Q: What surface does this nanobody cover on its target, a SpoIIAA-like protein from Celeribacter?

The target sequence is: MTVQTRIIDHGRLIFLRFTGVQTAASVETDIQNVRNLIGFRPDIPELVDLSDIIEDNIDYNGMRRLARIVNDQSLDSDFKKRIALYAPHESTFGSARMFSTLTELEEGNTVSQAFHTPEEALAWLGRPETRFEDLPDYDLIAAE

The starting nanobody is: EVQLVESGGGLVQAGGSLRLSCVASGILDSNYLLAWYRQPPGNERDWVATILGDITAYADSVKGRFTVSRDNAKNTLYLQMNSLEPEDTATYYCWDKKRRIWGQGTLVTVSS

Folding the sequences together gives this model.
């Protein structure tokens, strides 16, 4: 039980929440499965909650592969796909920022950014909410 | 037990430069993320710079003034800080993601 992935708000937002111990292989599988979600479209923005990761050992090659997978999912989009990385813990913020840098260096239709707060992440995604608890369908997310 | 020891901090006038070092007692693996953070007086620790392989990333407040680098032969992570401002005053820490350990910190004070 290391990832929750849902399309919420009538197909307007993809929410991912990673928890516990993460590996490059597990995160790759989970990200690859995003395109298999019922209602997936390549331009739906993503909100990624990294606040409950205990540990990861993802190395350089792992991060490069994740960036390529993410960019491959947006290749057919008419718009740049936004991915907001919520990383409130200081030790995870640098990793999230490096992932964002790698997605910018790879060819694709994705832009990602790291944020310390839910308000900043939601605002960057163009959302009116200031807390994750206010998102449509949040009760389905919280049921985990 | 691997330890990280920062050094190179001190008092410097605004506009000056300092080079911080973070020496590890074990091998720093370039395939894993290494980072500099800082904690201004009375504030929370903030991310400054990250290096992973040959890729670097910087906080907006330091971009263009600070450079992170690594010397693998010496197991040392560096932070070159140029054009220092009083707002750069903080205790600077290095972070080894592979081992999930912090250094003890080195204090940088920038006077106007």
């Amino acid at each position: 039980m290391t990832v929750q992935t849902r399309i919420i708000d009538h197909g307007r937002l993809i929410f991912l929440r990673f928890t516990g111990v993460q590996t490059a292989a597990s995160v790759e599988t989970d990200i690859q499965n995003v395109r298999n979600l019922i209602g997936f479209r390549p331009d739906i923005p993503e909100l990624v909650d990294l606040s409950d990761i205990i540990e990861d050992n993802i190395d350089y090659n792992g991060m490069r592969r994740l960036a390529r997978i993410v960019n491959d999912q947006s290749l057919d989009s008419d718009f740049k796909k936004r991915i907001a990385l919520y990383a409130p813990h200081e030790s995870t913020f640098g990793s999230a920022r490096m992932f964002s840098t790698l997605t910018e260096l790879e060819e694709g239709n994705t832009v990602s950014q790291a944020f310390h707060t839910p308000e900043e992440a939601l605002a960057w995604l163009g959302r009116p909410e200031t807390r994750f608890e206010d998102l449509p369908d949040y009760d389905l997310i919280a049921a985990e | 037990e691997v330890q990280l020891v920062e050094s190179g901090g001190g008092l410097v006038q605004a506009g000056g430069s300092l080079r911080l070092s973070c020496v590890a007692s074990g091998i720093l693996d370039s395939n894993y993320l290494l980072a500099w953070y800082r904690q201004p007086p009375g504030n929370e620790r903030d991310w400054v710079a990250t290096i992973l392989g040959d890729i670097t990333a910087y906080a907006d407040s330091v971009k263009g003034r600070f450079t992170v680098s690594r010397d693998n032969a010496k197991n040392t992570l560096y932070l070159q800080m140029n054009s220092l401002e009083p707002e750069d005053t903080a205790t600077y820490y290095c972070w080894d993601k592979k081992r999930r350990i912090w250094g003890q910190g080195t204090l940088v004070t920038v006077s106007s």

A: It covers a helical face and a neighboring acidic loop. All structures and binding outcomes here are predictions, with no measurements behind them. Numbering is sequential along each chain, not by an antibody scheme.

The binder's CDR2 lies against a hydrophobic patch formed by target Y60, M63, M98, L102 and L105. Its framework residues Y37, R45 and W47 meet the target helix between E90 and R97, while CDR1 and CDR3 reach the loop carrying target E55, D56 and D59.

Q: How would D to V at position 54, together with K to Y at position 97, change the binder's engagement?

A: The pair is predicted to weaken it greatly, so the start remains the working design. Binder D54, in CDR2, has no stable contact, but K97, in CDR3, forms a salt bridge with target D56 and a hydrogen bond to the backbone of target I58. The mutant cannot be placed reliably, and this round cannot separate the two mutations.

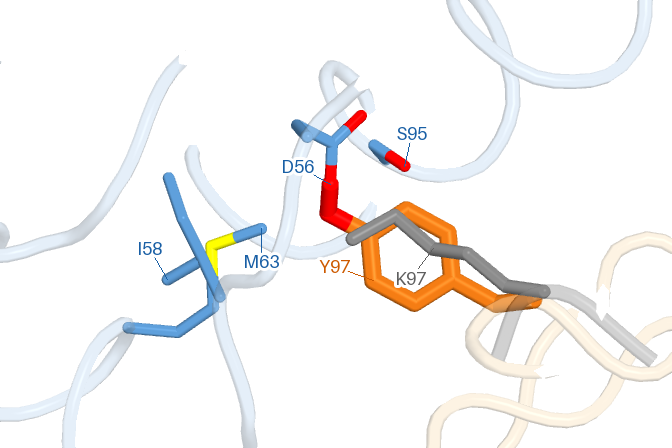
K to Y at binder position 97, with the old side chain gray, the new one orange, and target D56, I58, M63 and S95 blue. These views use one predicted model apiece and draw its polar contacts as dashes; some don't hold up in repeat predictions, and the text doesn't count them.

Q: Is I to S at position 55 something I'd regret ordering?

A: Probably; predicted binding gets worse, so isoleucine stays. This CDR2 residue rests against target M98, L102 and L105, whereas serine reaches only M98, and binder K97 loses its bond to the target backbone. A small polar group probably covers the hydrophobic patch too poorly.

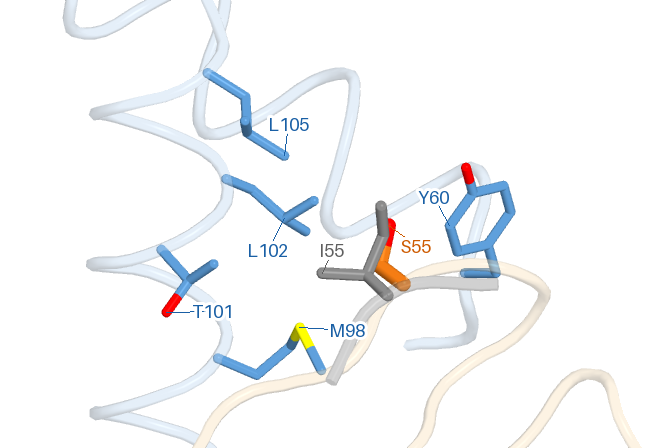
I to S at binder position 55, with target M98, L102 and L105.

Q: Suppose K to Y at position 97 is introduced alone. What happens?

A: Binding would probably weaken sharply, so the mutation is dropped. Again no dependable binding arrangement emerges, even without the valine. A bulky ring may not fit where lysine meets target D56 and I58.

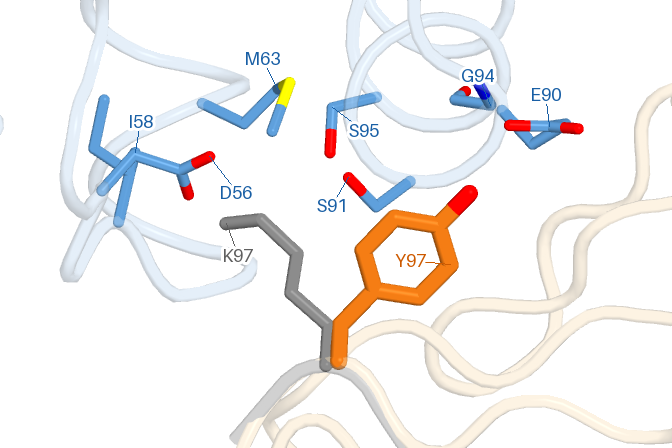
K to Y at binder position 97, with target D56, I58, S91 and S95.

Q: What would you expect from Y to K at position 32?

A: Expect much weaker binding, so tyrosine stays. In CDR1, it lies against target D59. Lysine might seem a natural partner for that acid, but the mutant has no trustworthy placement. The ring's broad packing surface may matter more than an opposite charge.

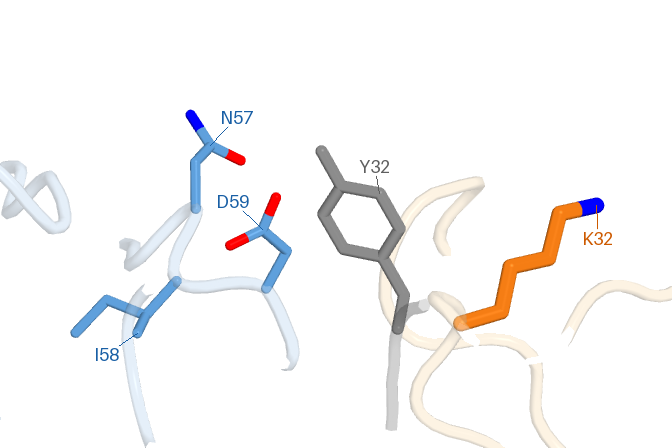
Y to K at binder position 32, with target N57, I58 and D59.

Q: Will W to S at position 95 let the binder engage more strongly?

A: No, about as strongly in the prediction, and it is not adopted. The CDR3 tryptophan touches target S91, while serine finds no lasting partner. Binder Y37 and K97 lose bonds to the backbones of target G94 and I58, and binder R100 leaves target E55. Possibly in compensation, binder L33 reaches target M98 and binder D60 forms a salt bridge with target R97.

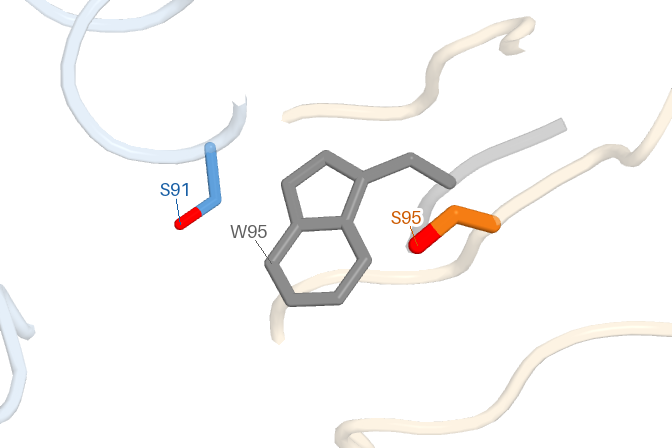
W to S at binder position 95, with target S91.

Q: Does K to N at position 97 make the binder stickier?

A: Yes, it is predicted to be far stickier, and this becomes the working design. Lysine's salt bridge with target D56 and bond to target I58 give way to hydrogen bonds with the side chain and backbone of D56. Binder Y32 also gains packing against target I58, and binder K63 no longer sits near the like-charged target R97. A short amide, able to donate and accept hydrogen bonds, seems to fit this loop better than a long charged chain.

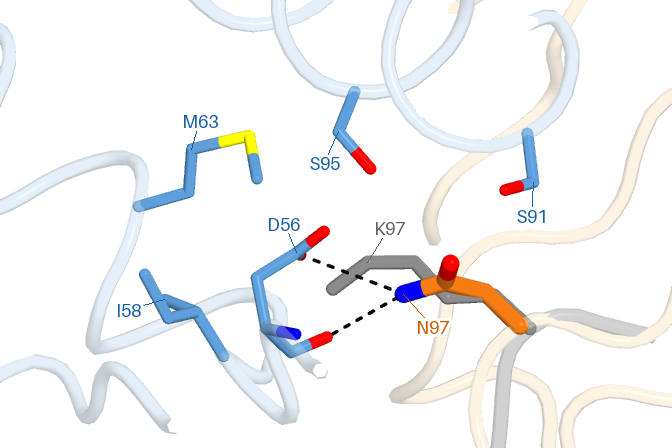
K to N at binder position 97, with target D56, I58 and S95.

Q: How would N to D at position 31 change engagement?

A: Modelled engagement is essentially unchanged, so asparagine stays. Either CDR1 residue makes a backbone-to-backbone hydrogen bond with target Y60, which may explain why the side chain's charge matters little.

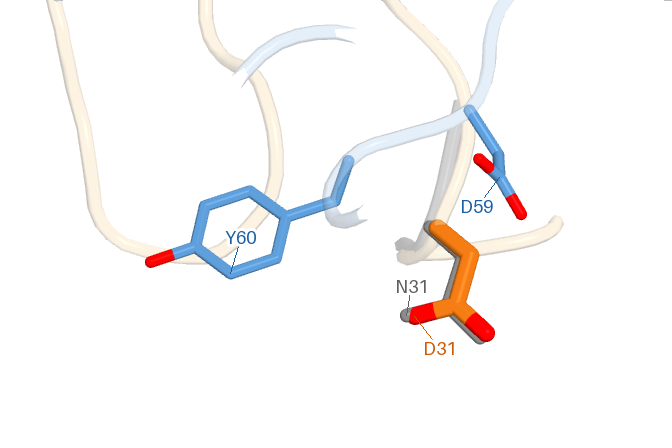
N to D at binder position 31, with target D59 and Y60.

Q: Would I regret ordering R to K at position 100?

A: Not really; predicted binding is about the same, though the working design keeps arginine. This CDR3 residue lies against target E55 and hydrogen-bonds to target S91 and the backbone of I54. Lysine keeps the E55 contact and bonds to the backbone of target D56 instead, while binder Y32 loses target I58. The exchange appears roughly even.

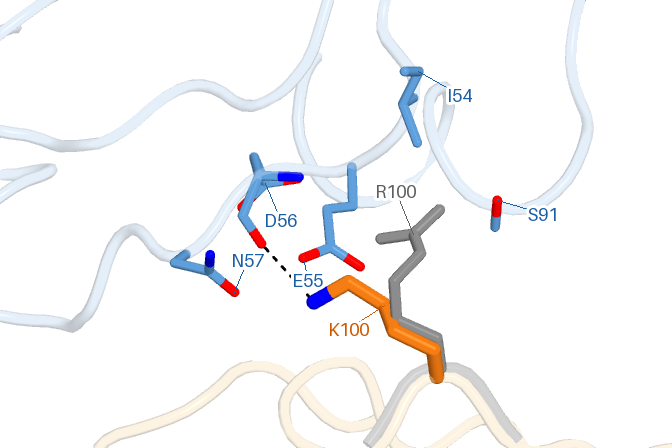
R to K at binder position 100, with target I54, E55, D56 and S91.

Q: Suppose L to V at position 52 and Y to V at position 58 go in together. What happens to binding?

A: It would likely weaken a great deal, so neither CDR2 mutation is kept. Binder L52 nestles against target Y60, M63 and M98, and the shorter valine misses M63. Binder position 58 only grazes target R97 with either residue. Lost hydrophobic reach is a plausible cause, but neither mutation is isolated.

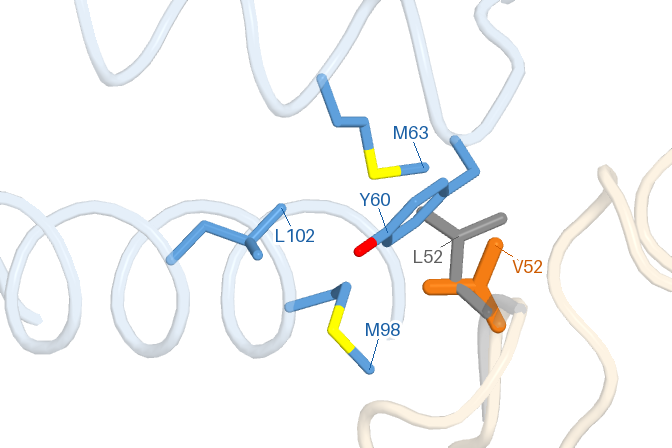
L to V at binder position 52, with target Y60, M63 and M98.

Q: What should I expect from N to R at position 97?

A: Expect far weaker binding; asparagine stays. Arginine keeps the bond to the backbone of target D56 and forms a salt bridge with its side chain. However, binder Y32 loses target I58, and binder R100 loses target E55. Accommodating the long side chain may unsettle its neighbors along the loop.

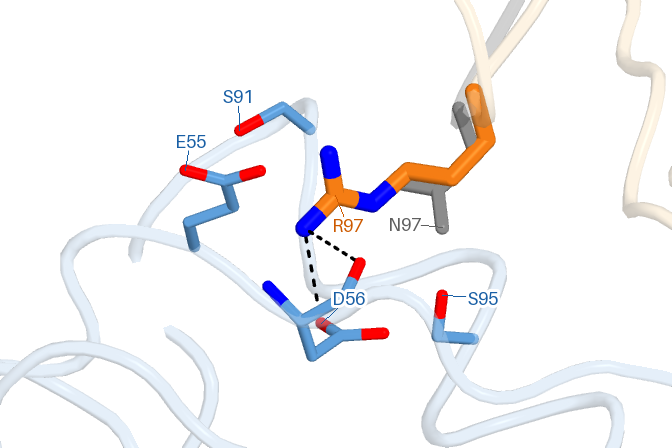
N to R at binder position 97, with target E55, D56, S91 and S95.

Q: Will N to H at position 97 let it engage more strongly?

A: No, less strongly by prediction, so it is set aside. Histidine preserves the hydrogen bonding to target D56 and also bonds to target S95, but binder R100 loses its bond to the backbone of target I54. The ring's bulk may cost more than the added bond returns.

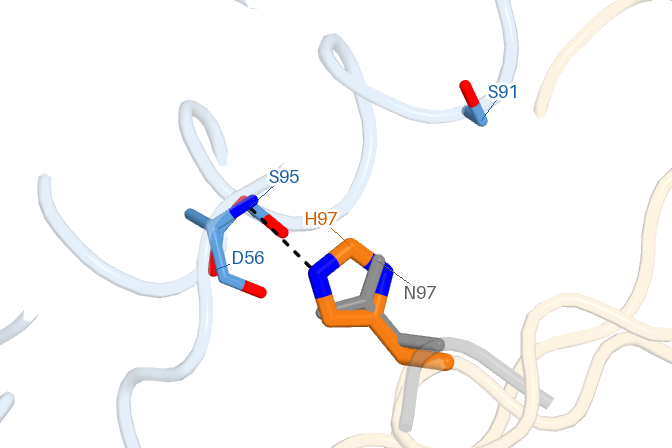
N to H at binder position 97, with target D56, S91 and S95.

Q: Do L to I at position 33 and Y to S at position 58 make it stickier?

A: Yes, stickier as modelled, and both enter the working design. In CDR1, isoleucine keeps leucine's contact with target S95 and adds target M98. Binder S58 hydrogen-bonds through its own backbone to target R97, which tyrosine merely brushes, and binder Y37 gains a bond to the backbone of target S91. The pair may seat the binder more snugly on the helix, though neither earns the credit alone.

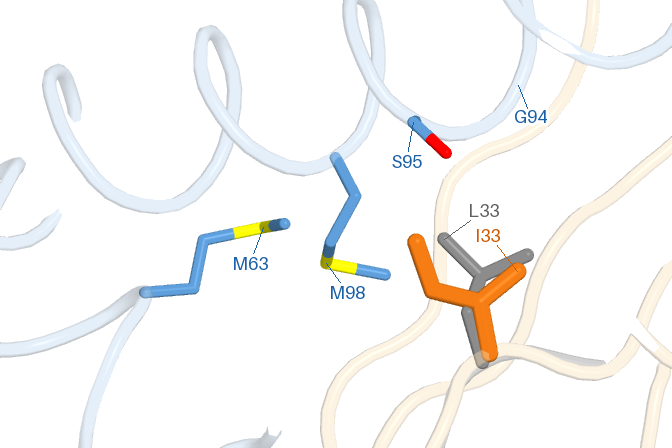
L to I at binder position 33, with target M63, G94, S95 and M98.

Q: How would R to K at position 100 change engagement in this working design?

A: Here it weakens predicted engagement, so arginine stays. Lysine again trades bonds with target I54 and S91 for one to the backbone of D56. This time binder Y37 also loses its new bond to target S91, which may be why a previously neutral mutation now carries a cost.

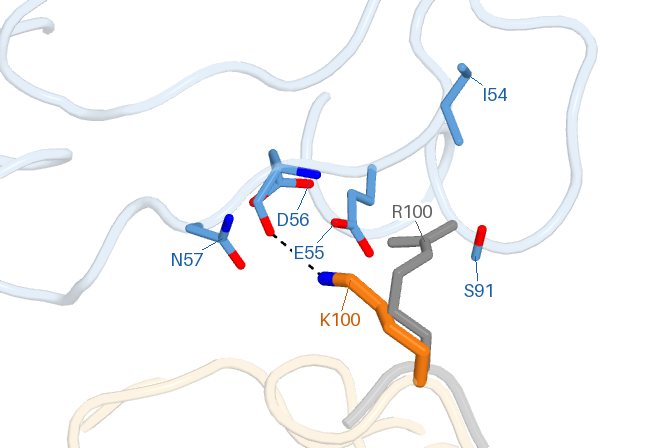
R to K at binder position 100, with target I54, E55, D56 and S91.

Q: Is G to K at position 53 an order I'd regret?

A: No, it improves predicted binding and joins the working design. Glycine, in CDR2, scarcely reaches target Y60, whereas lysine packs against it. The gain plausibly comes from laying lysine's hydrocarbon stretch along the aromatic ring, since no salt bridge appears.

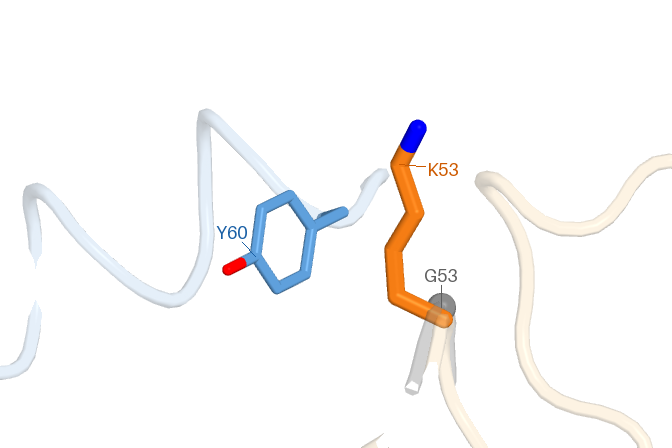
G to K at binder position 53, with target Y60.

Q: Suppose N to D at position 31 is introduced now. What happens?

A: Probably little change in binding, and it is not carried forward. The backbone bond with target Y60 persists with either side chain, as in the earlier round.

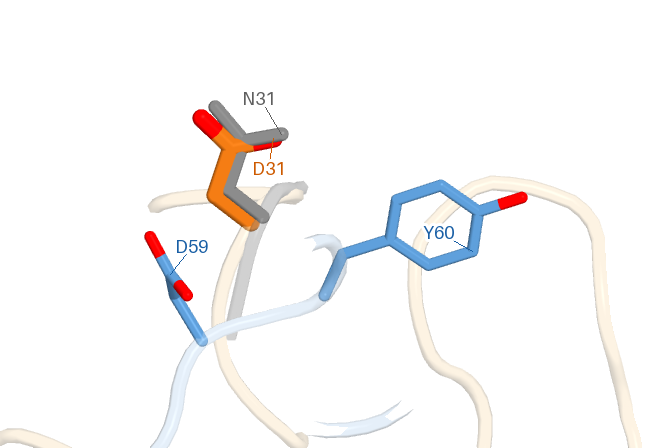
N to D at binder position 31, with target D59 and Y60.

Q: What would you expect with S to K at position 58?

A: Expect roughly unchanged binding, so serine stays. The backbone bond to target R97 gives way to a glancing contact, suggesting that this bond contributes little.

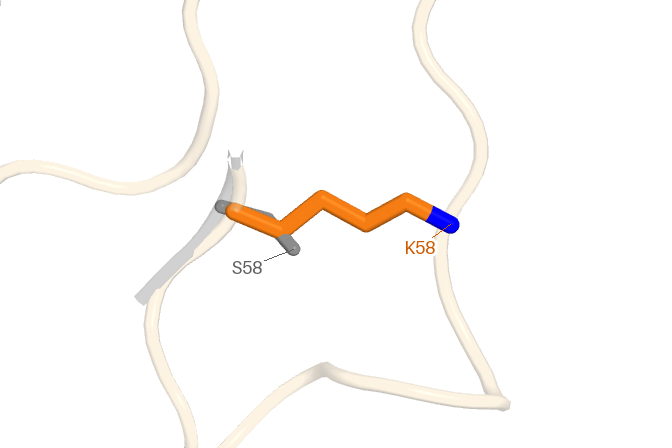
S to K at binder position 58, with no target residue near enough to draw.

Q: Will N to K at position 97 let the binder engage more strongly?

A: No, it is predicted to engage less strongly, and asparagine stays. Lysine replaces the hydrogen bond to target D56 with a salt bridge and also bonds to target S95. These contacts alone do not explain the loss; confining a flexible charged chain and stripping away its water may outweigh them.

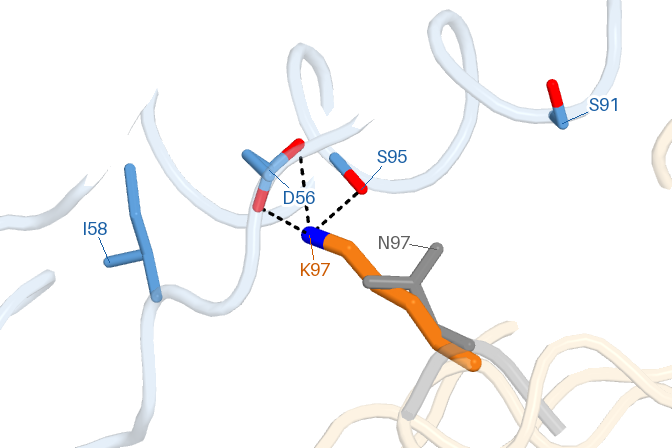
N to K at binder position 97, with target D56, I58, S91 and S95.

Q: Which design comes out best overall?

A: The one carrying L to I at position 33, G to K at position 53, Y to S at position 58 and K to N at position 97. It is predicted to bind far better than the start, with a confidently modelled interface.

Its sequence is: EVQLVESGGGLVQAGGSLRLSCVASGILDSNYILAWYRQPPGNERDWVATILKDITASADSVKGRFTVSRDNAKNTLYLQMNSLEPEDTATYYCWDNKRRIWGQGTLVTVSS

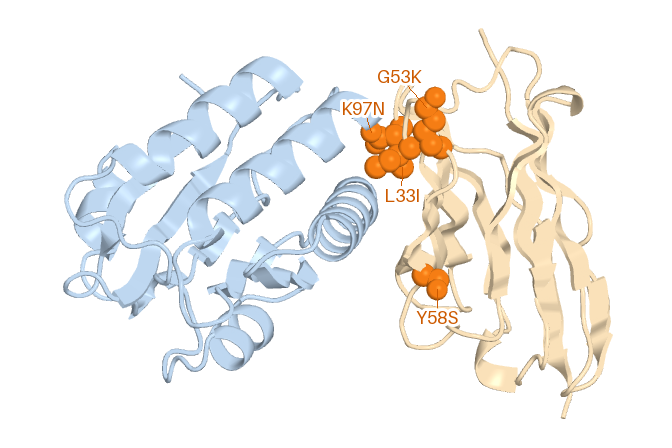
The whole final complex, with the target pale blue, the binder pale orange and the side chains that differ from the start as orange spheres.

Q: What does this target want from a binder?

A: At the acidic loop, the predictions favor a compact, neutral hydrogen-bonding residue at binder position 97, facing target D56. Alongside it, they favor the binder's aromatic Y32 against target I58 and D59, and its R100 against target E55 and S91.

On the helices, they favor hydrophobic coverage around target M98 by binder I33, L52 and I55, though only position 55 is varied alone. They also favor a side chain at binder position 53 that reaches target Y60. Binder Y37, R45, W47 and T50 contact the helix too, but are never varied. Binder positions 31, 58 and 95 tolerate the single mutations tried.

The predictions argue against a small polar residue at binder position 55, lysine at 32 or, in the improved setting, at 100, and long or bulky residues at 97. Even beside the target's acids, they favor a close fit over added positive charge.